# Recognizing a 2'-5' RNA ligase: a helical minibinder with an acidic tail

The most distinctive residue of this site is a histidine, part of one of the two His-x-Thr motifs that mark the 2'-5' RNA ligase family. The target here is the 2'-5' RNA ligase from Neptunitalea. Both the structures and the effects on binding described below are computed by a prediction model; none has been measured in a laboratory.

Target sequence: MNIHKYSIAIIPDDSTVKHVRALKLRLSDCIGWYHSKNSMAHFTIGEFEGNSNSLQHIHEQIISVCNVLKSFQIHLAEIKSFDKTGTLYIAPNSTSKDHIINVMRLFHQKLSLQGDVVNPHLTIGRRLHPEHIEKGKKVLKFHPTSFDCNAIYLRKYNPLIKQYDVVHTYYLK

Starting binder, 69 residues: QAIFDFLVRQYEDLFNRDPELARRKLRELARDYERLKATHPGSAEGRFMLRLIKRFADLFEDDDDDDDF

Predicted complex (target, then binder):
Amino acid sequence: MNIHKYSIAIIPDDSTVKHVRALKLRLSDCIGWYHSKNSMAHFTIGEFEGNSNSLQHIHEQIISVCNVLKSFQIHLAEIKSFDKTGTLYIAPNSTSKDHIINVMRLFHQKLSLQGDVVNPHLTIGRRLHPEHIEKGKKVLKFHPTSFDCNAIYLRKYNPLIKQYDVVHTYYLK
Amino acid sequence: QAIFDFLVRQYEDLFNRDPELARRKLRELARDYERLKATHPGSAEGRFMLRLIKRFADLFEDDDDDDDF
């Protein structure tokens, strides 16, 4: 039985993706290549495994959560870090953080997902040495910005290209 | 080999300019490869496409490594 890896994500608009890409490039100019340098900007809502037999049920579960959600704006406020894992990220403001946490809790409850739902984050880089985190905080000039979250994305891991593919988009009201 | 090297250079230029478009093109190539493999398994065209896909995918980090606490 083939097991597939899935991710539920929020993906920002093109303008925000380009802004995050510029931050990632600025950091690499200072420290060289690092993990997540070339990754696409996103917030992970949750991850799970499944097979083709469960896909229709998964769609129904996602639709039911999306039916109680409305489009909302996400305000990106500042660069922060998780020092234990070496993660440099863009944090939403407190209002947007609480809203994303609510979205995460709904999906985790509905799909019975495991994991923590307390720190939604938009990763710049991962597994950074402490000196590189401090460098990033000094050299990256983050100006607060926002984007509209109008959709939830289901992604499926494609091992041929080692990337998640968006396989379905669920528009919010 | 000259054609392969040319396509790789063109793709690398695209990746540097617009990595999201480069990623979309990689996905399109992967889909085309899967169709060709299904209809003409083991073809020389298929082997050439697979070489390109692997070389293009190396420009991107494995998405499955994104774990945080």

The histidine is target His121, and the other motif holds target His42 and Thr44. Around them lie basic residues (Lys5, Arg126, Arg127, Lys162), a loop centered on Asn38, and a strand edge running from Leu160 to Asp165. The starting binder meets this surface in two ways. Its second and third helices cover the Asn38 loop and the strand edge, while its C-terminal tail, a run of acids ending in Phe69, reaches toward the histidines. In the starting model, binder Asp68 hydrogen-bonds to target Thr87, His121 and Thr123.

## The Asn38 loop and the helical face

The first mutant combines two edits, p.Phe15Ile and p.Asp62Asn. Binder Phe15, on helix 1, rests against target Asn38. Binder Asp62, at the start of the tail, hydrogen-bonds to target Tyr157 and also lies along Lys162. This mutant is predicted to bind better than the starting design and becomes the running best. Ile15 still meets Asn38, and Asn62 keeps the hydrogen bond to Tyr157 while giving up its contact with Lys162. One possible reason is that asparagine stays polar but removes one negative charge from a crowded acidic stretch. The pair was changed together, so neither edit can claim the gain.

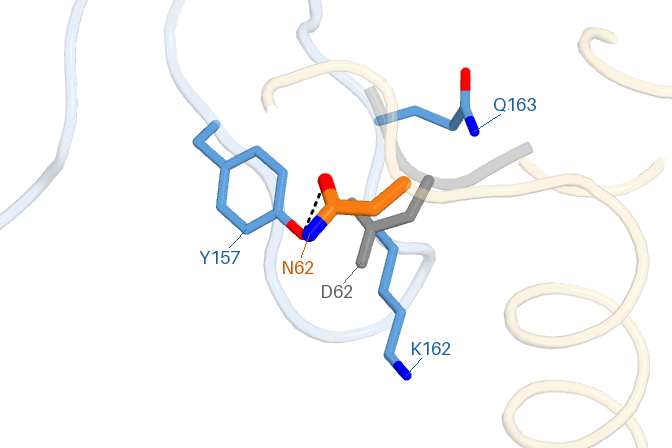
Close-up of p.Asp62Asn with target Tyr157, Lys162 and Gln163; the old side chain is gray, the new one orange and the target's residues blue. The close-ups each come from a single predicted structure, whose polar contacts are dashed; the text goes by what most predictions agree on, which may be fewer bonds.

Next comes p.Glu20Asp on helix 2. In the running best, binder Glu20 has no lasting contact with the target. With aspartate there, the modelled interface improves, and the mutant takes over as the running best. Asp20 forms a salt bridge with target Arg21, a natural match of opposite charges. The whole pose also shifts, so the salt bridge may be only part of the explanation.

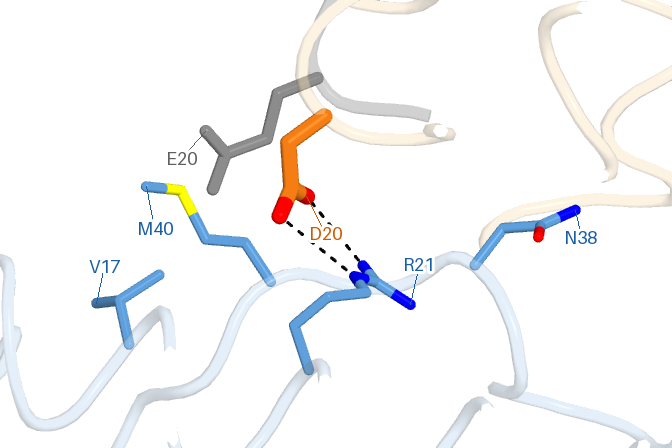
Close-up of p.Glu20Asp with target Val17, Arg21, Asn38 and Met40.

The edit p.Ile15Phe puts the original aromatic ring back on helix 1, where binder Ile15 only grazes target Lys37 and Asn38. The predicted binding becomes far worse, and the running best keeps Ile15. Phe15 actually makes fuller contact with Asn38, so the contacts alone don't explain the loss. The larger ring may simply fit this spot less well.

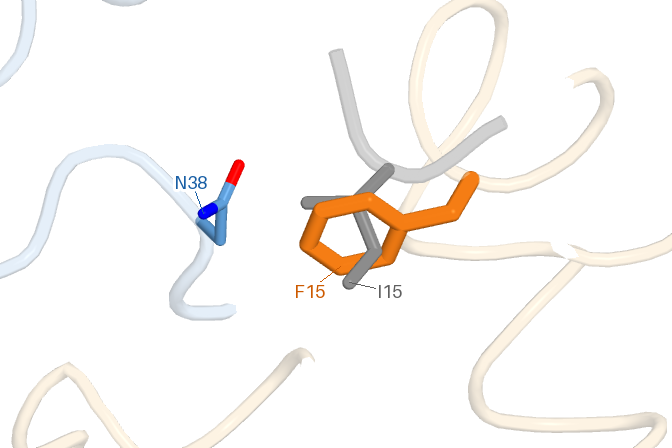
Close-up of p.Ile15Phe beside target Asn38.

Another mutant carries p.Arg23Thr and p.Asp63Leu. Binder Arg23, on helix 2, hydrogen-bonds to the backbone of target Asn38 and to Gln163, despite having the like-charged Arg21 nearby. Binder Asp63, in the tail, lies against Gln163. The modelled interface deteriorates severely, and the running best is unchanged. Thr23 only brushes Asn38, and Leu63 has slight contact with Arg126. A likely reason is that two polar or charged side chains give way to ones that can't replace their interactions, though the pair can't be separated.

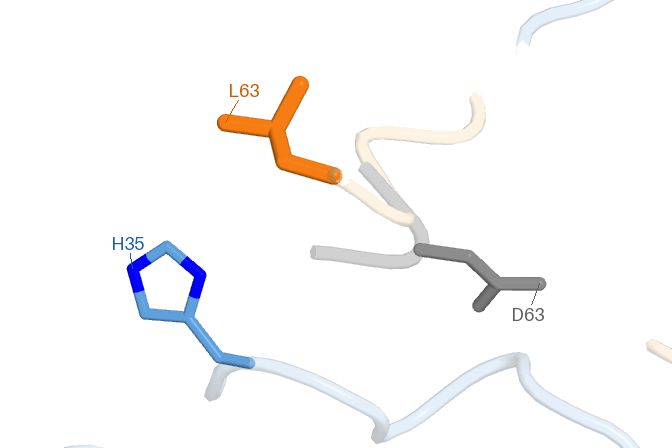
Close-up of p.Asp63Leu near target His35, with the old binder laid onto the new pose.

## From Trp33 to the basic patch

In p.Glu61Asn, the edit falls where helix 3 gives way to the tail. Binder Glu61 rests against target Trp33. The mutant is predicted to bind about as well as the running best, which stays in place. Asn61 keeps the same contact with Trp33, so the negative charge seems to matter little here.

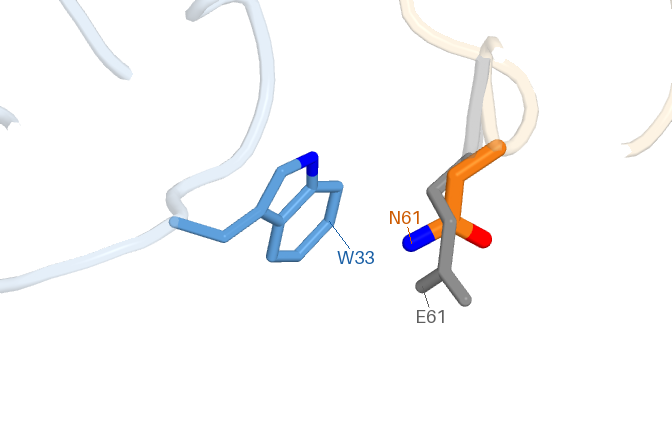
Close-up of p.Glu61Asn beside target Trp33.

One residue earlier, at the end of helix 3, p.Phe60Ala removes an aromatic ring. Binder Phe60 lies against target Asn38, and its backbone hydrogen-bonds to the same residue. This mutant is predicted to bind worse, and the running best holds. Ala60 has only a trace of contact with Asn38, and the backbone hydrogen bond is gone. The small methyl group probably covers too little of the surface.

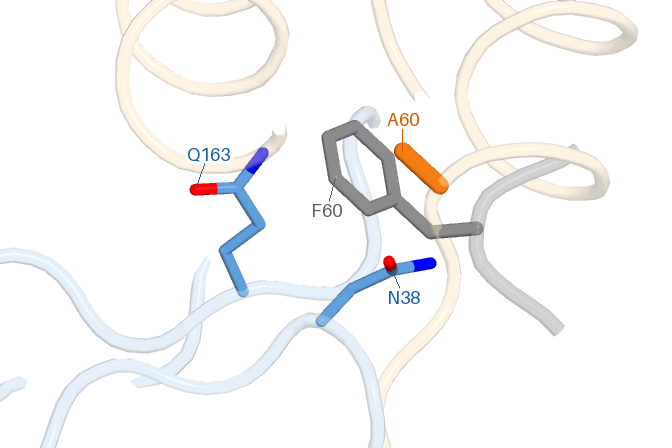
Close-up of p.Phe60Ala with target Asn38 and Gln163.

Further along the tail, p.Asp65Tyr replaces an acid that has only marginal contact with target Tyr164. The model sees no real change in binding, so the running best remains. Tyr65 gains a hydrogen bond to target Lys5, but binder Arg23 loses its hydrogen bond to Gln163. These two changes may offset each other.

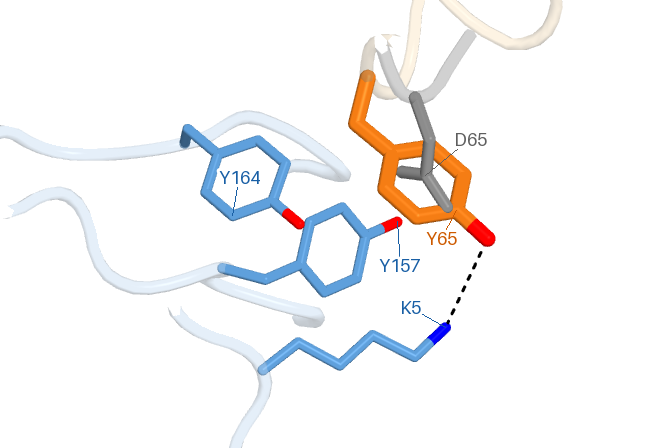
Close-up of p.Asp65Tyr with target Lys5, Tyr157 and Tyr164.

The edit p.Asp64Ser removes a charge from the same stretch. Binder Asp64 forms a salt bridge with target Arg126. Even so, predicted binding is roughly level with the running best, which is retained. Ser64 has no lasting contact of its own, while binder Glu61 gains a hydrogen bond to the backbone of Ser36. The other acids of the tail may make up for the missing charge.

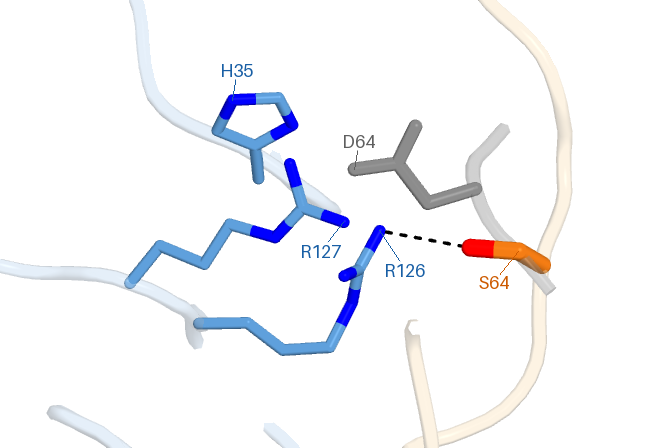
Close-up of p.Asp64Ser with target His35, Arg126 and Arg127.

A further double mutant joins p.Arg27Met and p.Asp63Gln. Binder Arg27, on helix 2, forms a salt bridge with target Asp165 and hydrogen-bonds to the backbone of Tyr164; binder Asp63 again lies against Gln163. The predicted binding is far worse, and the running best is not replaced. Met27 touches Ile161 and Asp165 but can't form a salt bridge, and Gln63 makes only slight contact with Arg126. Losing the positive charge opposite Asp165 is a plausible cause, but the paired edit leaves this unproven.

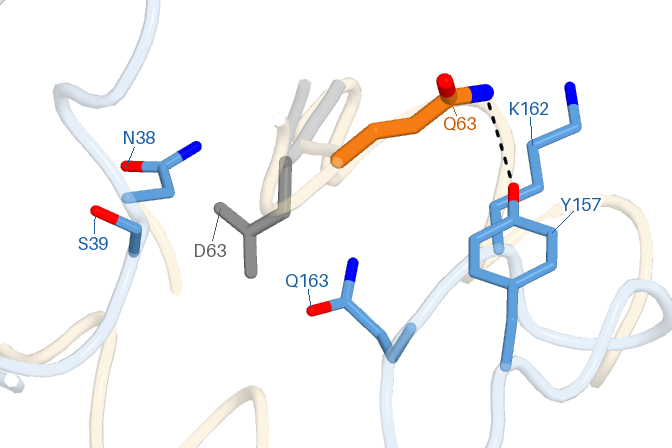
Close-up of p.Asp63Gln with target Asn38, Ser39, Tyr157, Lys162 and Gln163.

## Ile161 and the path of the tail

The edit p.Leu26Ile makes a subtle change on helix 2, where binder Leu26 sits against target Ile161. The outcome is nearly indistinguishable from the running best, which stands. Ile26 keeps the contact with Ile161, as expected when one aliphatic side chain replaces another of the same size.

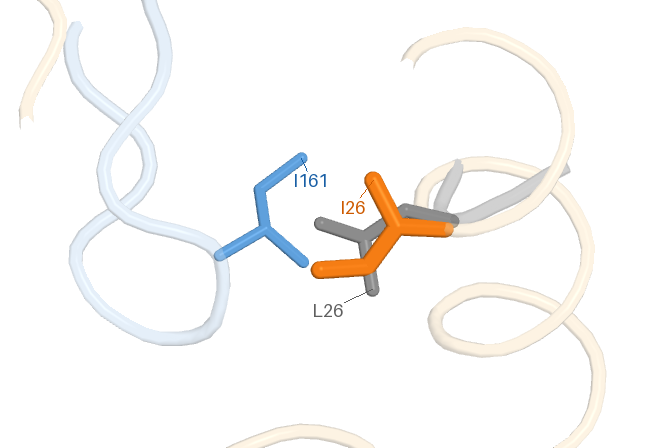
Close-up of p.Leu26Ile against target Ile161.

Two positions facing the Asn38 loop change together in the mutant with p.Ile15Leu and p.Phe60Ala. Binder Ile15 has only light contact with target Lys37 and Asn38, while Phe60 covers Asn38 and hydrogen-bonds to it through its backbone. The modelled interface deteriorates sharply, and the running best persists. Leu15 lies more fully against Asn38, and the backbone of Ala60 now hydrogen-bonds to Gln163. Loss of the Phe60 ring probably contributes, but the share due to Leu15 is unknown.

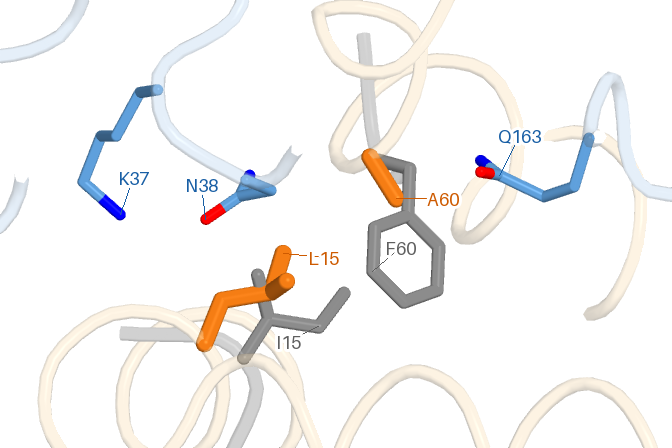
Close-up of p.Phe60Ala and p.Ile15Leu with target Lys37, Asn38 and Gln163.

Position 65 changes again in p.Asp65Gly. As before, binder Asp65 has only marginal contact with target Tyr164. This mutant is predicted to bind better and becomes the running best. The pose shifts: Gly65 passes close to target Glu47, Arg126 and Tyr164, and binder Phe60 now reaches Gln163 as well. Glycine's small size and flexibility may let the tail settle more favorably.

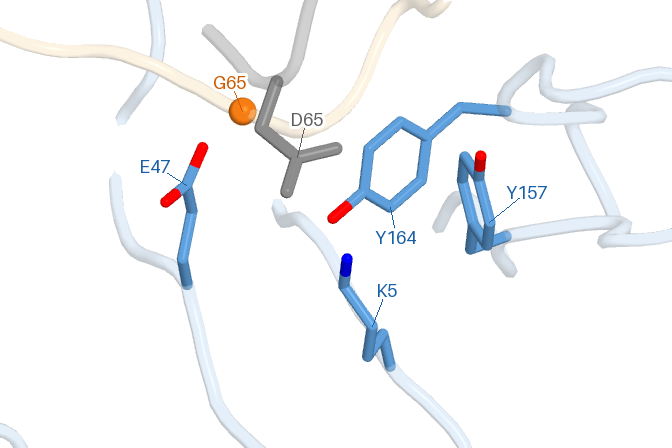
Close-up of p.Asp65Gly with target Lys5, Glu47, Tyr157 and Tyr164.

In this new background, p.Leu26Ile is tried once more. Binder Leu26 still rests on target Ile161. This time the mutant is predicted to bind worse, so the running best keeps its leucine. Ile26 holds on to Ile161, but in the tail Asp66 loses contact with target His121, and Phe69 with His108. How a change on helix 2 leads to those losses is not clear from the contacts.

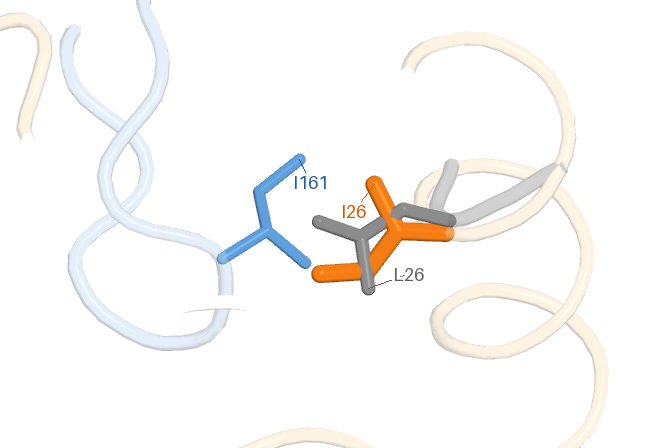
Close-up of p.Leu26Ile against target Ile161, in the background carrying Gly65.

## Asn38 again, the outer helix and Tyr157

The edit p.Phe60Ala also returns in the Gly65 background. Here binder Phe60 covers both target Asn38 and Gln163, and its backbone hydrogen-bonds to Asn38. Predicted binding falls far below that of the running best, which is kept. Ala60 barely reaches Asn38, and binder Arg23 and Arg27 lose their hydrogen bonds to the backbones of Asn38 and Tyr164. The ring's size probably helps hold this part of the interface together.

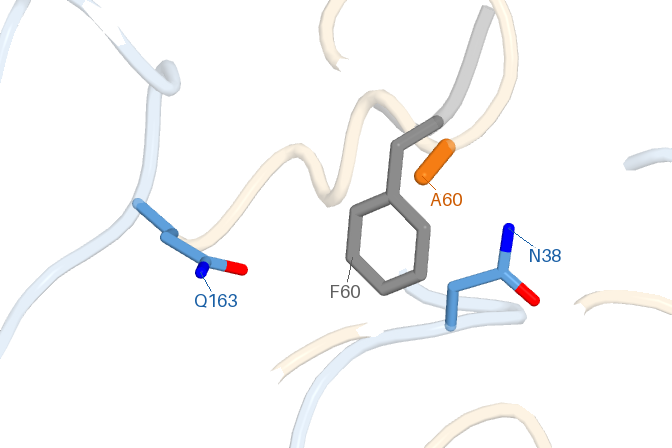
Close-up of p.Phe60Ala with target Asn38 and Gln163, in the background carrying Gly65.

On helix 2, p.Asp32Glu alters a side chain with no lasting target contact. The model scarcely separates this mutant from the running best, which carries on. Glu32 doesn't touch the target either, and its charge is the same, so a neutral result is unsurprising.

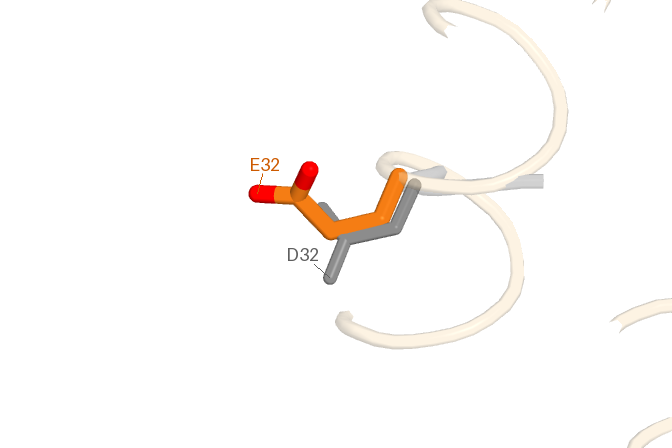
Close-up of p.Asp32Glu, with no target residue close enough to be drawn.

With p.Asn62Gly, attention returns to the start of the tail. Binder Asn62 hydrogen-bonds to target Tyr157 and lies against Lys162. The mutant is predicted to bind worse, leaving the running best in place. Gly62 offers only a backbone hydrogen bond to Gln163, and binder Glu61 loses its contacts with Ser36 and the backbone of Asn38. Having no side chain, glycine can't replace the hydrogen bond to Tyr157, which probably matters.

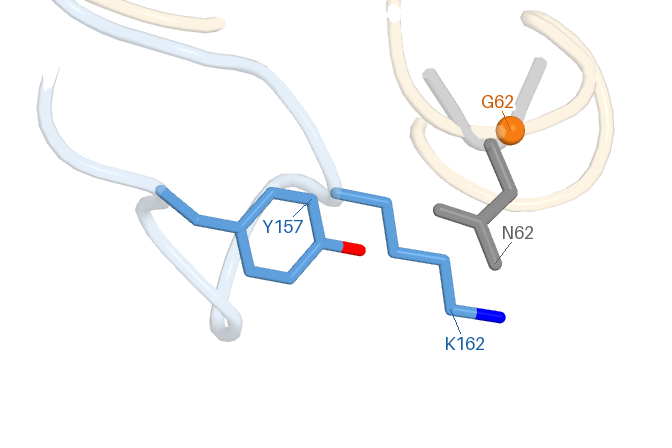
Close-up of p.Asn62Gly with target Tyr157 and Lys162.

The overall best design therefore carries p.Phe15Ile, p.Glu20Asp, p.Asp62Asn and p.Asp65Gly, and it is predicted to bind far better than the starting design.

Final binder: QAIFDFLVRQYEDLINRDPDLARRKLRELARDYERLKATHPGSAEGRFMLRLIKRFADLFENDDGDDDF

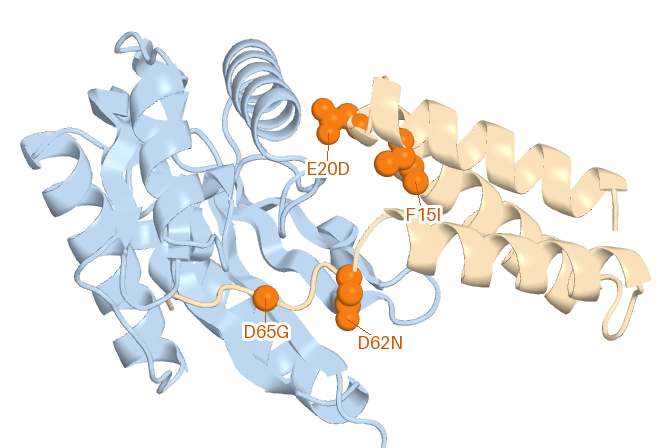
The whole final complex, with the target pale blue, the binder pale orange and the side chains that differ from the start shown as orange spheres.

## What this target wants from a binder

The predictions favor a large aromatic side chain at binder position 60, over target Asn38 and Gln163; alanine alone is worse in both backgrounds tried. At position 15, they favor isoleucine over phenylalanine, while leucine was tried only alongside the loss of Phe60. Leucine at position 26 suits target Ile161, with isoleucine neutral in one background and worse in another.

Charge matters along helix 2. Aspartate at position 20 can pair with target Arg21. Arginines at 23 and 27 reach the Asn38 loop and Asp165, and replacing either is predicted to be costly, though each was changed only together with Asp63.

In the tail, position 62 favors a side chain that can hydrogen-bond to target Tyr157: asparagine does better than glycine, but its advantage over aspartate was never isolated. Position 65 favors glycine, while tyrosine there is no better than aspartate. Positions 61 and 64 tolerated the loss of a charge in the background tested. In the final model, the acids at 66 to 68 meet target His121, Arg126, Arg127 and Thr87, and Phe69 lies among Thr44, Ile45, Met104 and His108. Those four positions were never varied, so keeping them is a cautious choice rather than a tested rule.

The main things to avoid are shrinking the ring at 60, restoring the ring at 15, and removing the side chain at 62.